# Tuning a nanobody against a Stenotrophomonas DUF6984 protein

The target is a protein from Stenotrophomonas that contains DUF6984, a domain of unknown function. The sequence used here may cover only that domain.

Target sequence: MSDESRLHDHECRRFLDPEEKGLVTVLIDKAGQLNLPTGWLDRVQVIPLDDGGMGSLRFLPLMKRERRMGRQAAEVCFVDDDGVGVIVTLNLDEDDFPFELDVWKTNFQPLVHGLKVP

The binder is a nanobody (VHH) of 124 residues.

Starting design: QVQLVESGGSLVQPGGSLRLSCAASGRTSSIDIVGWFRQAPGKEREFVAAIDLSDGNTNYADSAKGRFTLSRDNTKNTVYLQMNSLKPDDTAVYYCAALTGDRPGLRAGYFDYWGQGTQVTVSS

This is the structural model for those sequences.
Amino acid sequence: MSDESRLHDHECRRFLDPEEKGLVTVLIDKAGQLNLPTGWLDRVQVIPLDDGGMGSLRFLPLMKRERRMGRQAAEVCFVDDDGVGVIVTLNLDEDDFPFELDVWKTNFQPLVHGLKVP
Amino acid sequence: QVQLVESGGSLVQPGGSLRLSCAASGRTSSIDIVGWFRQAPGKEREFVAAIDLSDGNTNYADSAKGRFTLSRDNTKNTVYLQMNSLKPDDTAVYYCAALTGDRPGLRAGYFDYWGQGTQVTVSS
């Protein structure tokens, strides 16, 4: 079974919001050389991951398939509204398509207002 | 170079409590974060809770908040996960993991060392 078929039966698929799109755009640009379909950023669906409110996302594949995390493609940092650093990483699957947006706030607390474009 | 051993997994009824222990040995001074993950049959391993050993900050998955509490005993190199108000959905093998790298994150792939796991079963 693919990772997507093993997600919760109440999963909330959604498109990226504007702040998330901005952040993912920066990460894609830093990663370089990704072969993404035209318009992918506006069409991709995500599922929020249960990370205690830090905002990590799983990117869903266009076609259902079994996927595994591959490599880290890029990272950026920003400072949250409480002055704490946040590291955001774009991880790819083994076929070099976006797999996860990993969000790590360095004091482990939830983001105050959500993701920022650095 | 770090070894982790979990203990405390058991069969309990819904509403019950368990305390899991993660004992670390070897180069324990290199551990930055201890995390608990769990894996139910047929599902991927998921984050439960983590503690940053440098400052004591903790983070909990939303499914664990209010029910699970991390603590540690520095004299024993042991981290505990107190689990209260257990539900059948909490049934899983629980793994302790240690992160020693300089790129911290709560994804399982960032953790360098793993224990063997301890089974928690919640059923009536």
């Amino acid at each position: 079974m693919s990772d997507e078929s093993r997600l919760h039966d109440h999963e909330c698929r959604r498109f990226l919001d504007p702040e998330e799109k901005g952040l993912v755009t920066v990460l894609i640009d830093k990663a370089g050389q990704l072969n993404l379909p035209t318009g992918w950023l506006d069409r991709v669906q995500v599922i929020p991951l249960d990370d205690g409110g830090m905002g990590s996302l799983r990117f869903l594949p266009l076609m259902k398939r079994e996927r595994r995390m591959g490599r880290q493609a890029a990272e950026v940092c920003f400072v949250d509204d409480d002055g704490v650093g946040v590291i955001v990483t774009l991880n790819l699957d083994e076929d070099d398509f976006p797999f996860e947006l990993d969000v790590w706030k360095t004091n482990f607390q939830p983001l105050v207002h959500g993701l920022k474009v650095p | 170079q770090v070894q982790l051993v979990e203990s405390g997994g058991s069969l309990v009824q819904p509403g019950g409590s368990l305390r899991l222990s993660c004992a670390a040995s070897g180069r324990t001074s290199s551990i930055d974060i201890v995390g608990w993950f769990r894996q139910a049959p047929g599902k991927e391993r998921e984050f439960v809770a983590a503690i940053d050993l440098s400052d004591g900050n903790t983070n909990y998955a939303d499914s664990a908040k209010g029910r699970f509490t991390l603590s540690r005993d520095n004299t024993k190199n042991t981290v505990y996960l107190q689990m209260n108000s257990l539900k059948p959905d909490d049934t899983a093998v629980y793994y302790c993991a240690a992160l020693t790298g300089d790129r911290p994150g709560l994804r399982a792939g960032y953790f360098d060392y793993w224990g063997q796991g301890t089974q928690v079963t919640v059923s009536s």

Residues are numbered sequentially along each chain, not by an antibody scheme. The site spans several target strands and the loops beside them. The strands present Arg58, Asn91, Glu100, Asp102 and Trp104, while the loops supply Asp50, Asp51, Met54 and Phe108. At the start, the nanobody's CDR3 lies against the strands, all three CDRs meet at target Phe108, and the framework touches the loop bearing target Asp50.

All structures and outcomes here are computational predictions, judged at the interface, and none is a measurement. Each variant is built on and compared with the parent, meaning the best design so far.

## 1. N57I

The N57I variant is predicted to be a worse binder than the parent. Binder Asn57, in CDR2, only grazes target Asn107 and Phe108. Isoleucine might seem a natural neighbor for an aromatic ring, but the variant has no reliable docked arrangement. A branched, nonpolar side chain may be a poor fit at this partly polar edge. Asn57 stays.

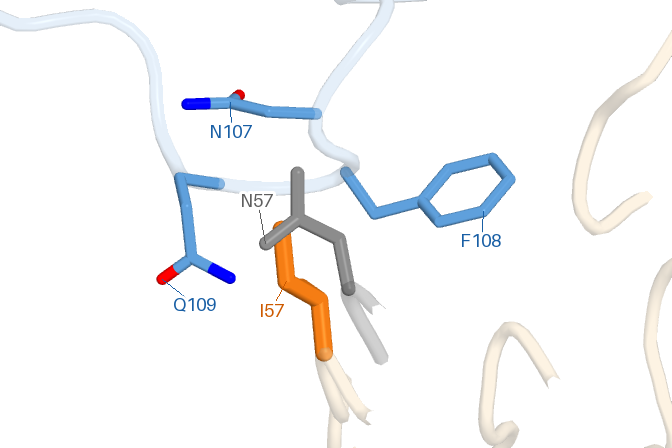
N57I near target Asn107, Phe108 and Gln109, with the old side chain in gray, the new one in orange and target residues in blue. Dashes in these pictures mark polar contacts in a single prediction; the text goes by what most predictions agree on, which may be fewer bonds.

## 2. L106Y

Next to the parent, the L106Y variant is expected to bind worse. Binder Leu106, in CDR3, rests against target Met54 and Phe108, a good hydrophobic match. With tyrosine, the model cannot place the nanobody with confidence. The longer ring and its hydroxyl probably overfill a space that suits leucine, so Leu106 is kept.

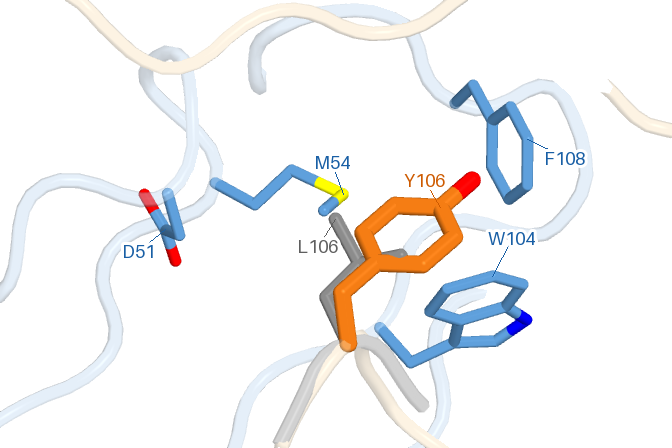
L106Y, overlaid on the parent's pose, with target Asp51, Met54, Trp104 and Phe108.

## 3. T58D

Upon T58D, the complex is predicted to form about as readily as before. Threonine and aspartate at this CDR2 position both just brush target Phe108 and Gln109, which suggests that the side chain contributes little. Elsewhere, binder Arg103 gains a hydrogen bond to target Gln72, with no evident benefit. The parent is unchanged.

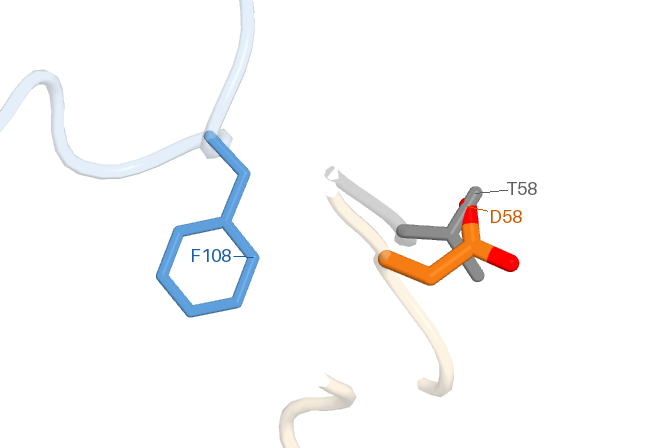
T58D beside target Phe108.

## 4. N59I, R103L and G105Y

Our model suggests that N59I, R103L and G105Y together hinder recognition of the target. In the parent, Asn59 of CDR2 hydrogen bonds to the backbone of target Asp51 and Phe108 and lies against the Phe108 ring. In CDR3, Arg103 forms a salt bridge with target Glu75, and Gly105 lightly touches target Asp102 and Trp104.

The variant has no dependable pose. Isoleucine and leucine cannot supply those polar interactions, and tyrosine adds bulk where there was none. Any of these could be responsible, and none is carried forward.

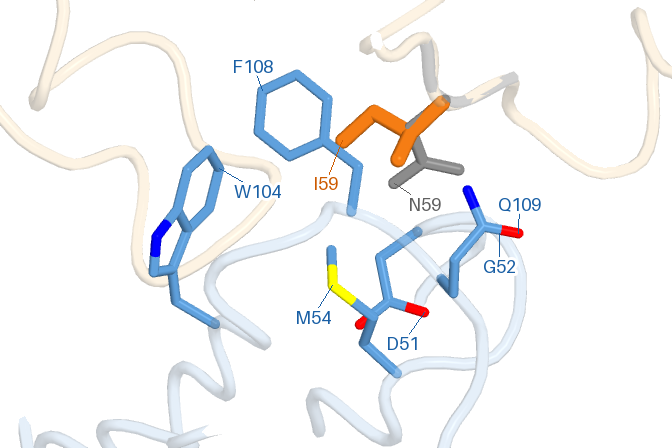
N59I, overlaid on the parent's pose, with target Asp51, Gly52, Met54, Trp104, Phe108 and Gln109.

## 5. D55G

The D55G variant is predicted to be a better binder than the parent. Neither aspartate nor glycine at this CDR2 position makes steady contact with the target, but nearby binder Asn57 now settles against target Phe108. The effect is probably indirect: glycine may let the loop bend more favorably, and it also removes a negative charge from a binder approaching an acidic site. This variant becomes the parent.

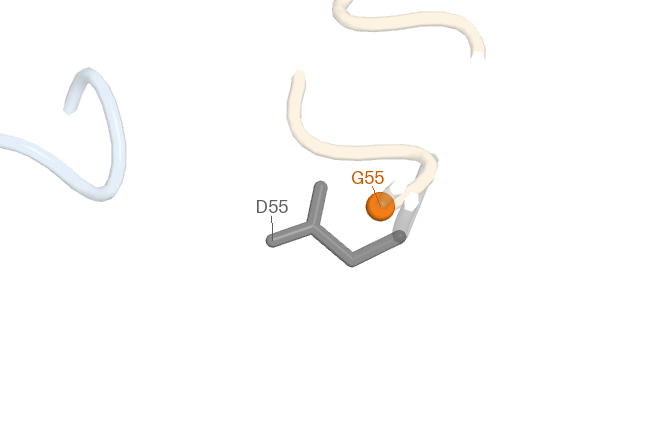
D55G, with no target residue close enough to be drawn.

## 6. N57I

Next to the new parent, which carries Gly55, the N57I variant is computed to bind worse. Binder Asn57 now lies against both target Asn107 and Phe108, and replacing it again leaves no trustworthy pose. The same result in two backgrounds strengthens the inference that isoleucine's shape or lack of polarity is unsuitable here. Asn57 remains.

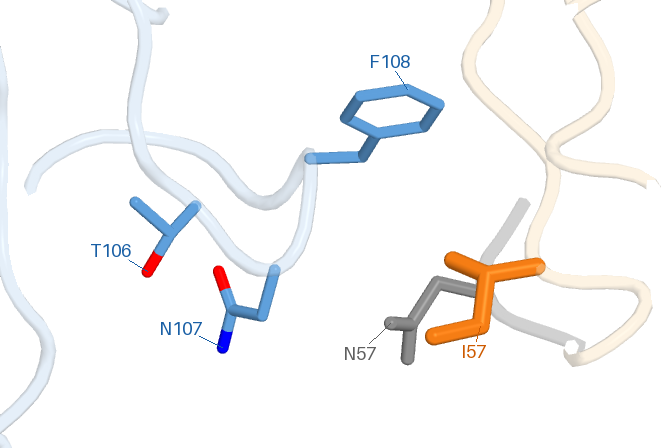
N57I near target Thr106, Asn107 and Phe108.

## 7. G109Y

Upon G109Y, the complex is predicted to form far more readily. Binder Gly109, in CDR3, has no steady contact with the target. Tyrosine reaches across to lie against target Met69 and Glu100 and hydrogen bonds to target Asn91 and Glu100. Binder Ile33 also gains contact with target Trp104.

Tyrosine seems well matched to this mixed surface, offering a broad ring to the methionine and a hydroxyl to the polar groups beside it. The variant becomes the parent.

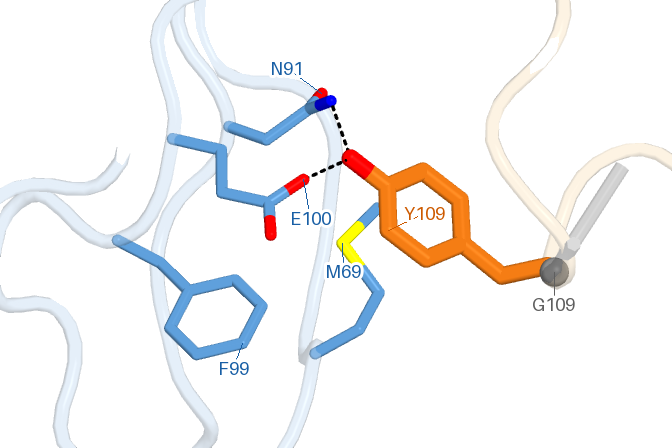
G109Y among target Met69, Asn91, Phe99 and Glu100.

## 8. Y109L

Our model suggests that Y109L strongly hinders recognition of the target. The variant gives up binder Tyr109's contacts with target Met69, Asn91 and Glu100, and no convincing pose emerges. Leucine could in principle pack against methionine, but it is shorter and its side chain cannot hydrogen bond. Hydrophobicity alone appears insufficient, and Tyr109 stays.

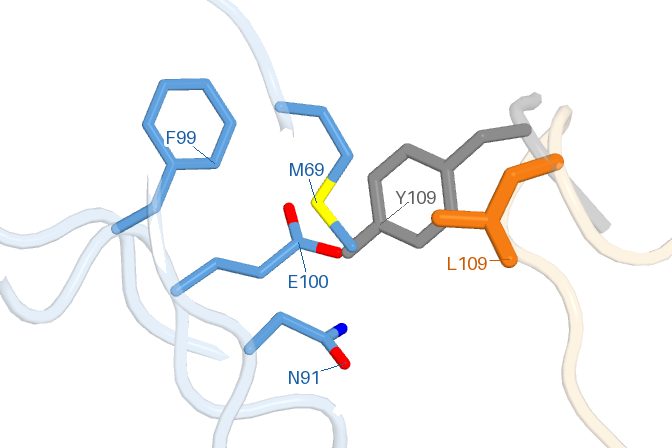
Y109L with target Met69, Asn91, Phe99 and Glu100.

## 9. R107H

The R107H variant is predicted to be a much worse binder than the parent. Binder Arg107, in CDR3, lies against target Leu49 and forms a salt bridge with target Glu100, though it also sits close to the like charge of target Arg58. Histidine, shorter and mostly neutral, rests on target Met69 and Glu100 without a salt bridge.

The disturbance spreads. Binder Tyr109 loses its hydrogen bonds to target Asn91 and Glu100, and binder Thr58 loses a backbone hydrogen bond to target Gln109. New packing of binder Asp62 on target Asp50 and binder Pro104 on target Ile87 does not compensate. Arg107 is retained.

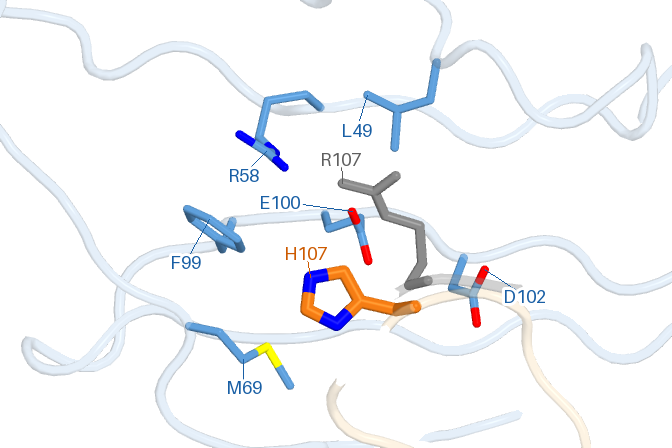
R107H with target Leu49, Arg58, Met69, Phe99, Glu100 and Asp102.

## 10. G105S

Next to the parent, the G105S variant is expected to bind worse. Binder Gly105 only skims target Asp102 and Trp104, whereas serine hydrogen bonds to Asp102. Binder Arg107 shifts away from target Arg58 and trades its salt bridge with target Glu100 for one with Asp102, while packing on Glu100. Binder Tyr110 gains a hydrogen bond to target Gln72, but binder Thr58 loses its backbone bond to target Gln109.

An added hydrogen bond is thus no guarantee of improvement. Glycine may allow a CDR3 shape that even a small side chain disturbs, and it is kept.

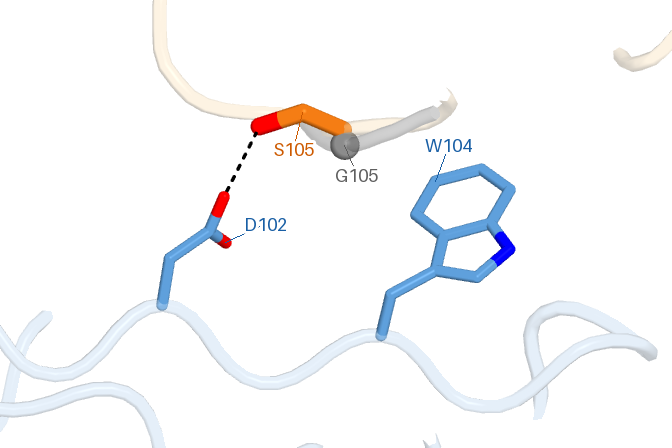
G105S beside target Asp102 and Trp104.

## 11. Y109D

Upon Y109D, the complex is predicted to form far less readily. The ring that covers target Met69 and the hydroxyl that serves target Asn91 and Glu100 are both gone, and the model finds no secure pose. Aspartate is probably too short to replace them, and it would bring a negative charge toward Glu100. The parent keeps Tyr109.

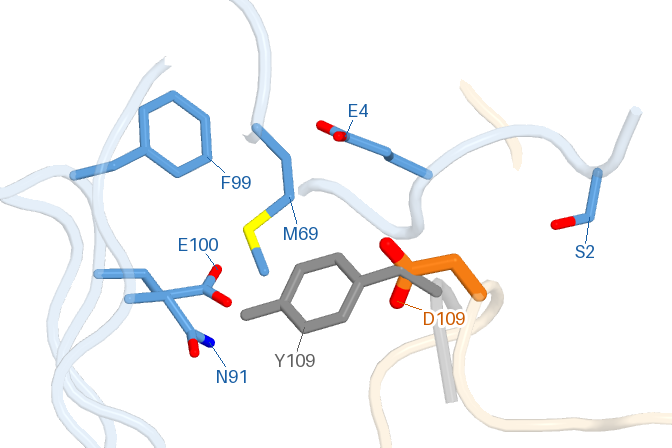
Y109D with target residues including Met69, Asn91, Phe99 and Glu100.

## 12. P104M, R107N and Y110F

Our model suggests that P104M, R107N and Y110F, all in CDR3, together severely hinder recognition. In the parent, binder Pro104 rests on target Trp104, and binder Arg107 pairs with target Glu100. Binder Tyr110 hydrogen bonds to target Asn91 and Asp102 and packs against the latter.

The variant cannot be placed reliably. It loses proline's rigidity, arginine's charge and tyrosine's hydroxyl at once, so their separate costs are unknown. All three mutations are dropped.

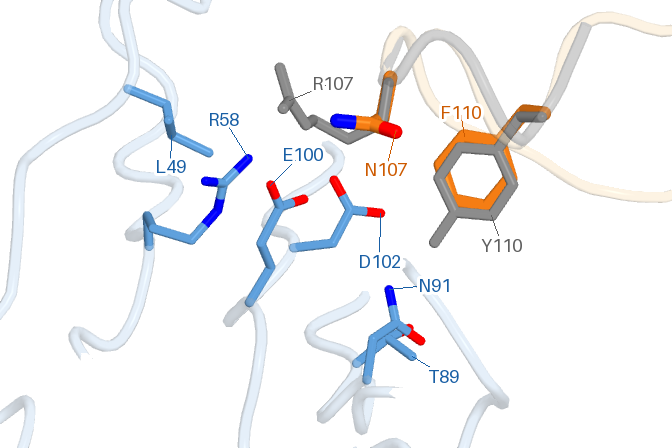
R107N and Y110F, overlaid on the parent's pose, with target Leu49, Arg58, Thr89, Asn91, Glu100 and Asp102.

## 13. Y110E

The Y110E variant is predicted to be a far worse binder than the parent. Binder Tyr110 lies against target Asp102 and hydrogen bonds to it and to target Asn91. With glutamate there is no credible pose. A carboxylate lacks the ring, cannot normally donate a hydrogen bond, and would likely repel Asp102. Tyr110 stays.

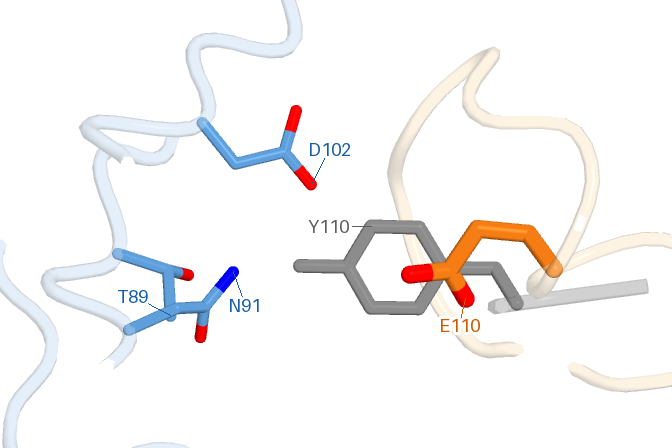
Y110E near target Thr89, Asn91 and Asp102.

## 14. R107K

Next to the parent, the R107K variant is computed to bind about equally well. Lysine keeps arginine's contact with target Leu49. In place of the salt bridge to target Glu100, it pairs with target Asp51 and Asp102 and hydrogen bonds to target Ser56.

Taken with the histidine result, this suggests that binder position 107 needs a long, positive side chain, with some freedom in which acid it meets. With no clear gain, the parent keeps arginine.

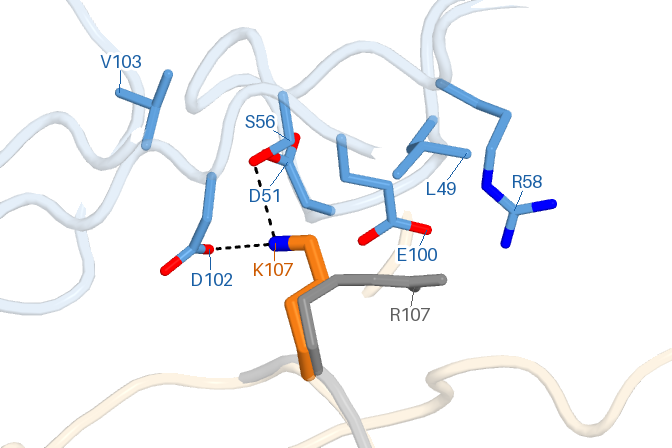
R107K with target residues including Leu49, Asp51, Ser56, Glu100 and Asp102.

## 15. I33W, N57M and P104V

Upon I33W, N57M and P104V, the complex is predicted to form much less readily. In CDR1, Ile33 touches both target Trp104 and Phe108, but tryptophan reaches only Phe108. In CDR2, methionine keeps Asn57's contact with target Asn107 and loses Phe108. In CDR3, valine keeps Pro104's contact with target Trp104 and adds Phe108.

Elsewhere, binder Asp52 leaves target Phe108, binder Leu106 loses contact with target Trp104, and binder Tyr110 loses its hydrogen bond to target Asn91. The changes seem to unsettle the fit around the target's aromatic rings, though no single mutation can be blamed. None is kept.

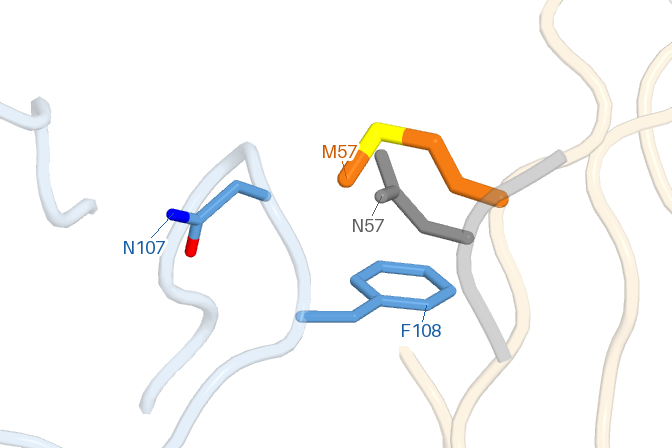
N57M beside target Asn107 and Phe108.

## 16. Y109R

Our model suggests that Y109R hinders recognition, though less severely than leucine or aspartate at this position. Arginine still rests on target Met69 and forms salt bridges with target Glu100 and Asp102. However, tyrosine's hydrogen bond to target Asn91 disappears, as does the one from binder Tyr110, and binder Asn57 loses contact with target Asn107.

Length and positive charge apparently recover part of what tyrosine provides, without reproducing its fit around Asn91. Tyr109 remains.

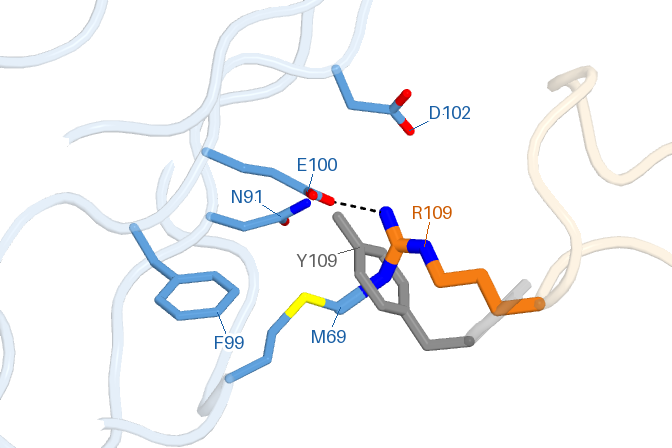
Y109R with target Met69, Asn91, Phe99, Glu100 and Asp102.

## 17. V34I, R103K and P104R

The variant combining V34I, R103K and P104R is predicted to be a better binder than the parent. Position 34 in CDR1 makes no steady target contact with either side chain. In CDR3, Lys103 just grazes target Gln72, as Arg103 does in the parent, and Arg104 takes over proline's place against target Trp104. Binder Arg107 gains packing on target Glu100, while binder Asn57 loses contact with target Asn107.

Arginine can lie favorably against an aromatic ring, and extra positive charge may suit this acidic site. Still, the contacts change too little to explain the gain, and no mutation is tested alone. All three are carried forward.

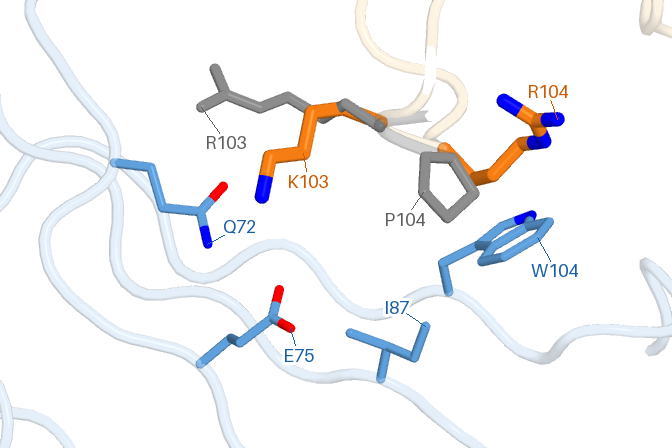
P104R and R103K with target Gln72, Glu75, Ile87 and Trp104.

## The final design

The best design overall carries V34I, D55G, R103K, P104R and G109Y. It is predicted to bind far better than the starting design, and its interface is modelled with confidence.

Final design: QVQLVESGGSLVQPGGSLRLSCAASGRTSSIDIIGWFRQAPGKEREFVAAIDLSGGNTNYADSAKGRFTLSRDNTKNTVYLQMNSLKPDDTAVYYCAALTGDKRGLRAYYFDYWGQGTQVTVSS

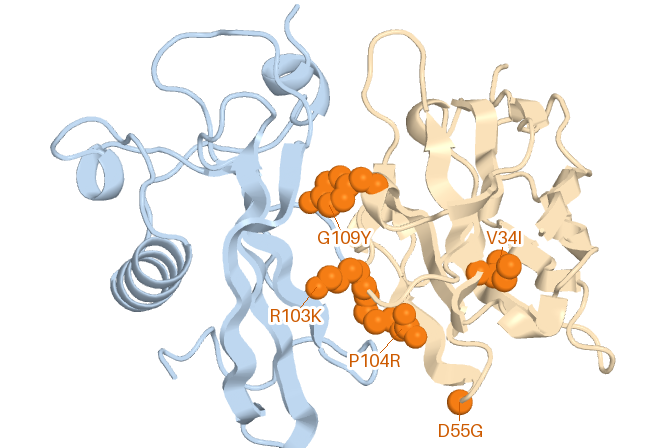
The whole final complex, with the target in pale blue, the binder in pale orange and the side chains that differ from the start as orange spheres.

## What this target wants from a binder

The predictions favor a CDR3 that brings aromatic hydrogen bond donors and positive charge to the target's strands. Binder Tyr109 gives the largest gain, covering target Met69 while bonding to Asn91 and Glu100, and binder Tyr110 serves target Asn91 and Asp102. Binder position 107 does well with arginine or lysine, either of which can lie along target Leu49 and reach a carboxylate.

Around target Phe108, the predictions favor keeping the close fit of binder Ile33, Asp52, Asn57, Asn59 and Leu106, with Leu106 also meeting target Met54. Glycine is preferred at binder positions 55 and 105, and Arg104 fits against target Trp104, although its own contribution is unresolved. The framework contacts, from binder Glu44 to target Arg58, Phe47 to Asp51, and Asp62 and Ser63 to Asp50, are present in both the starting and final designs but are untested.

The predictions disfavor acidic side chains at binder positions 109 and 110, leucine at 109, histidine at 107, tyrosine at 106 and isoleucine at 57. They also caution against adding a hydrogen bond or salt bridge that displaces those already holding the interface together.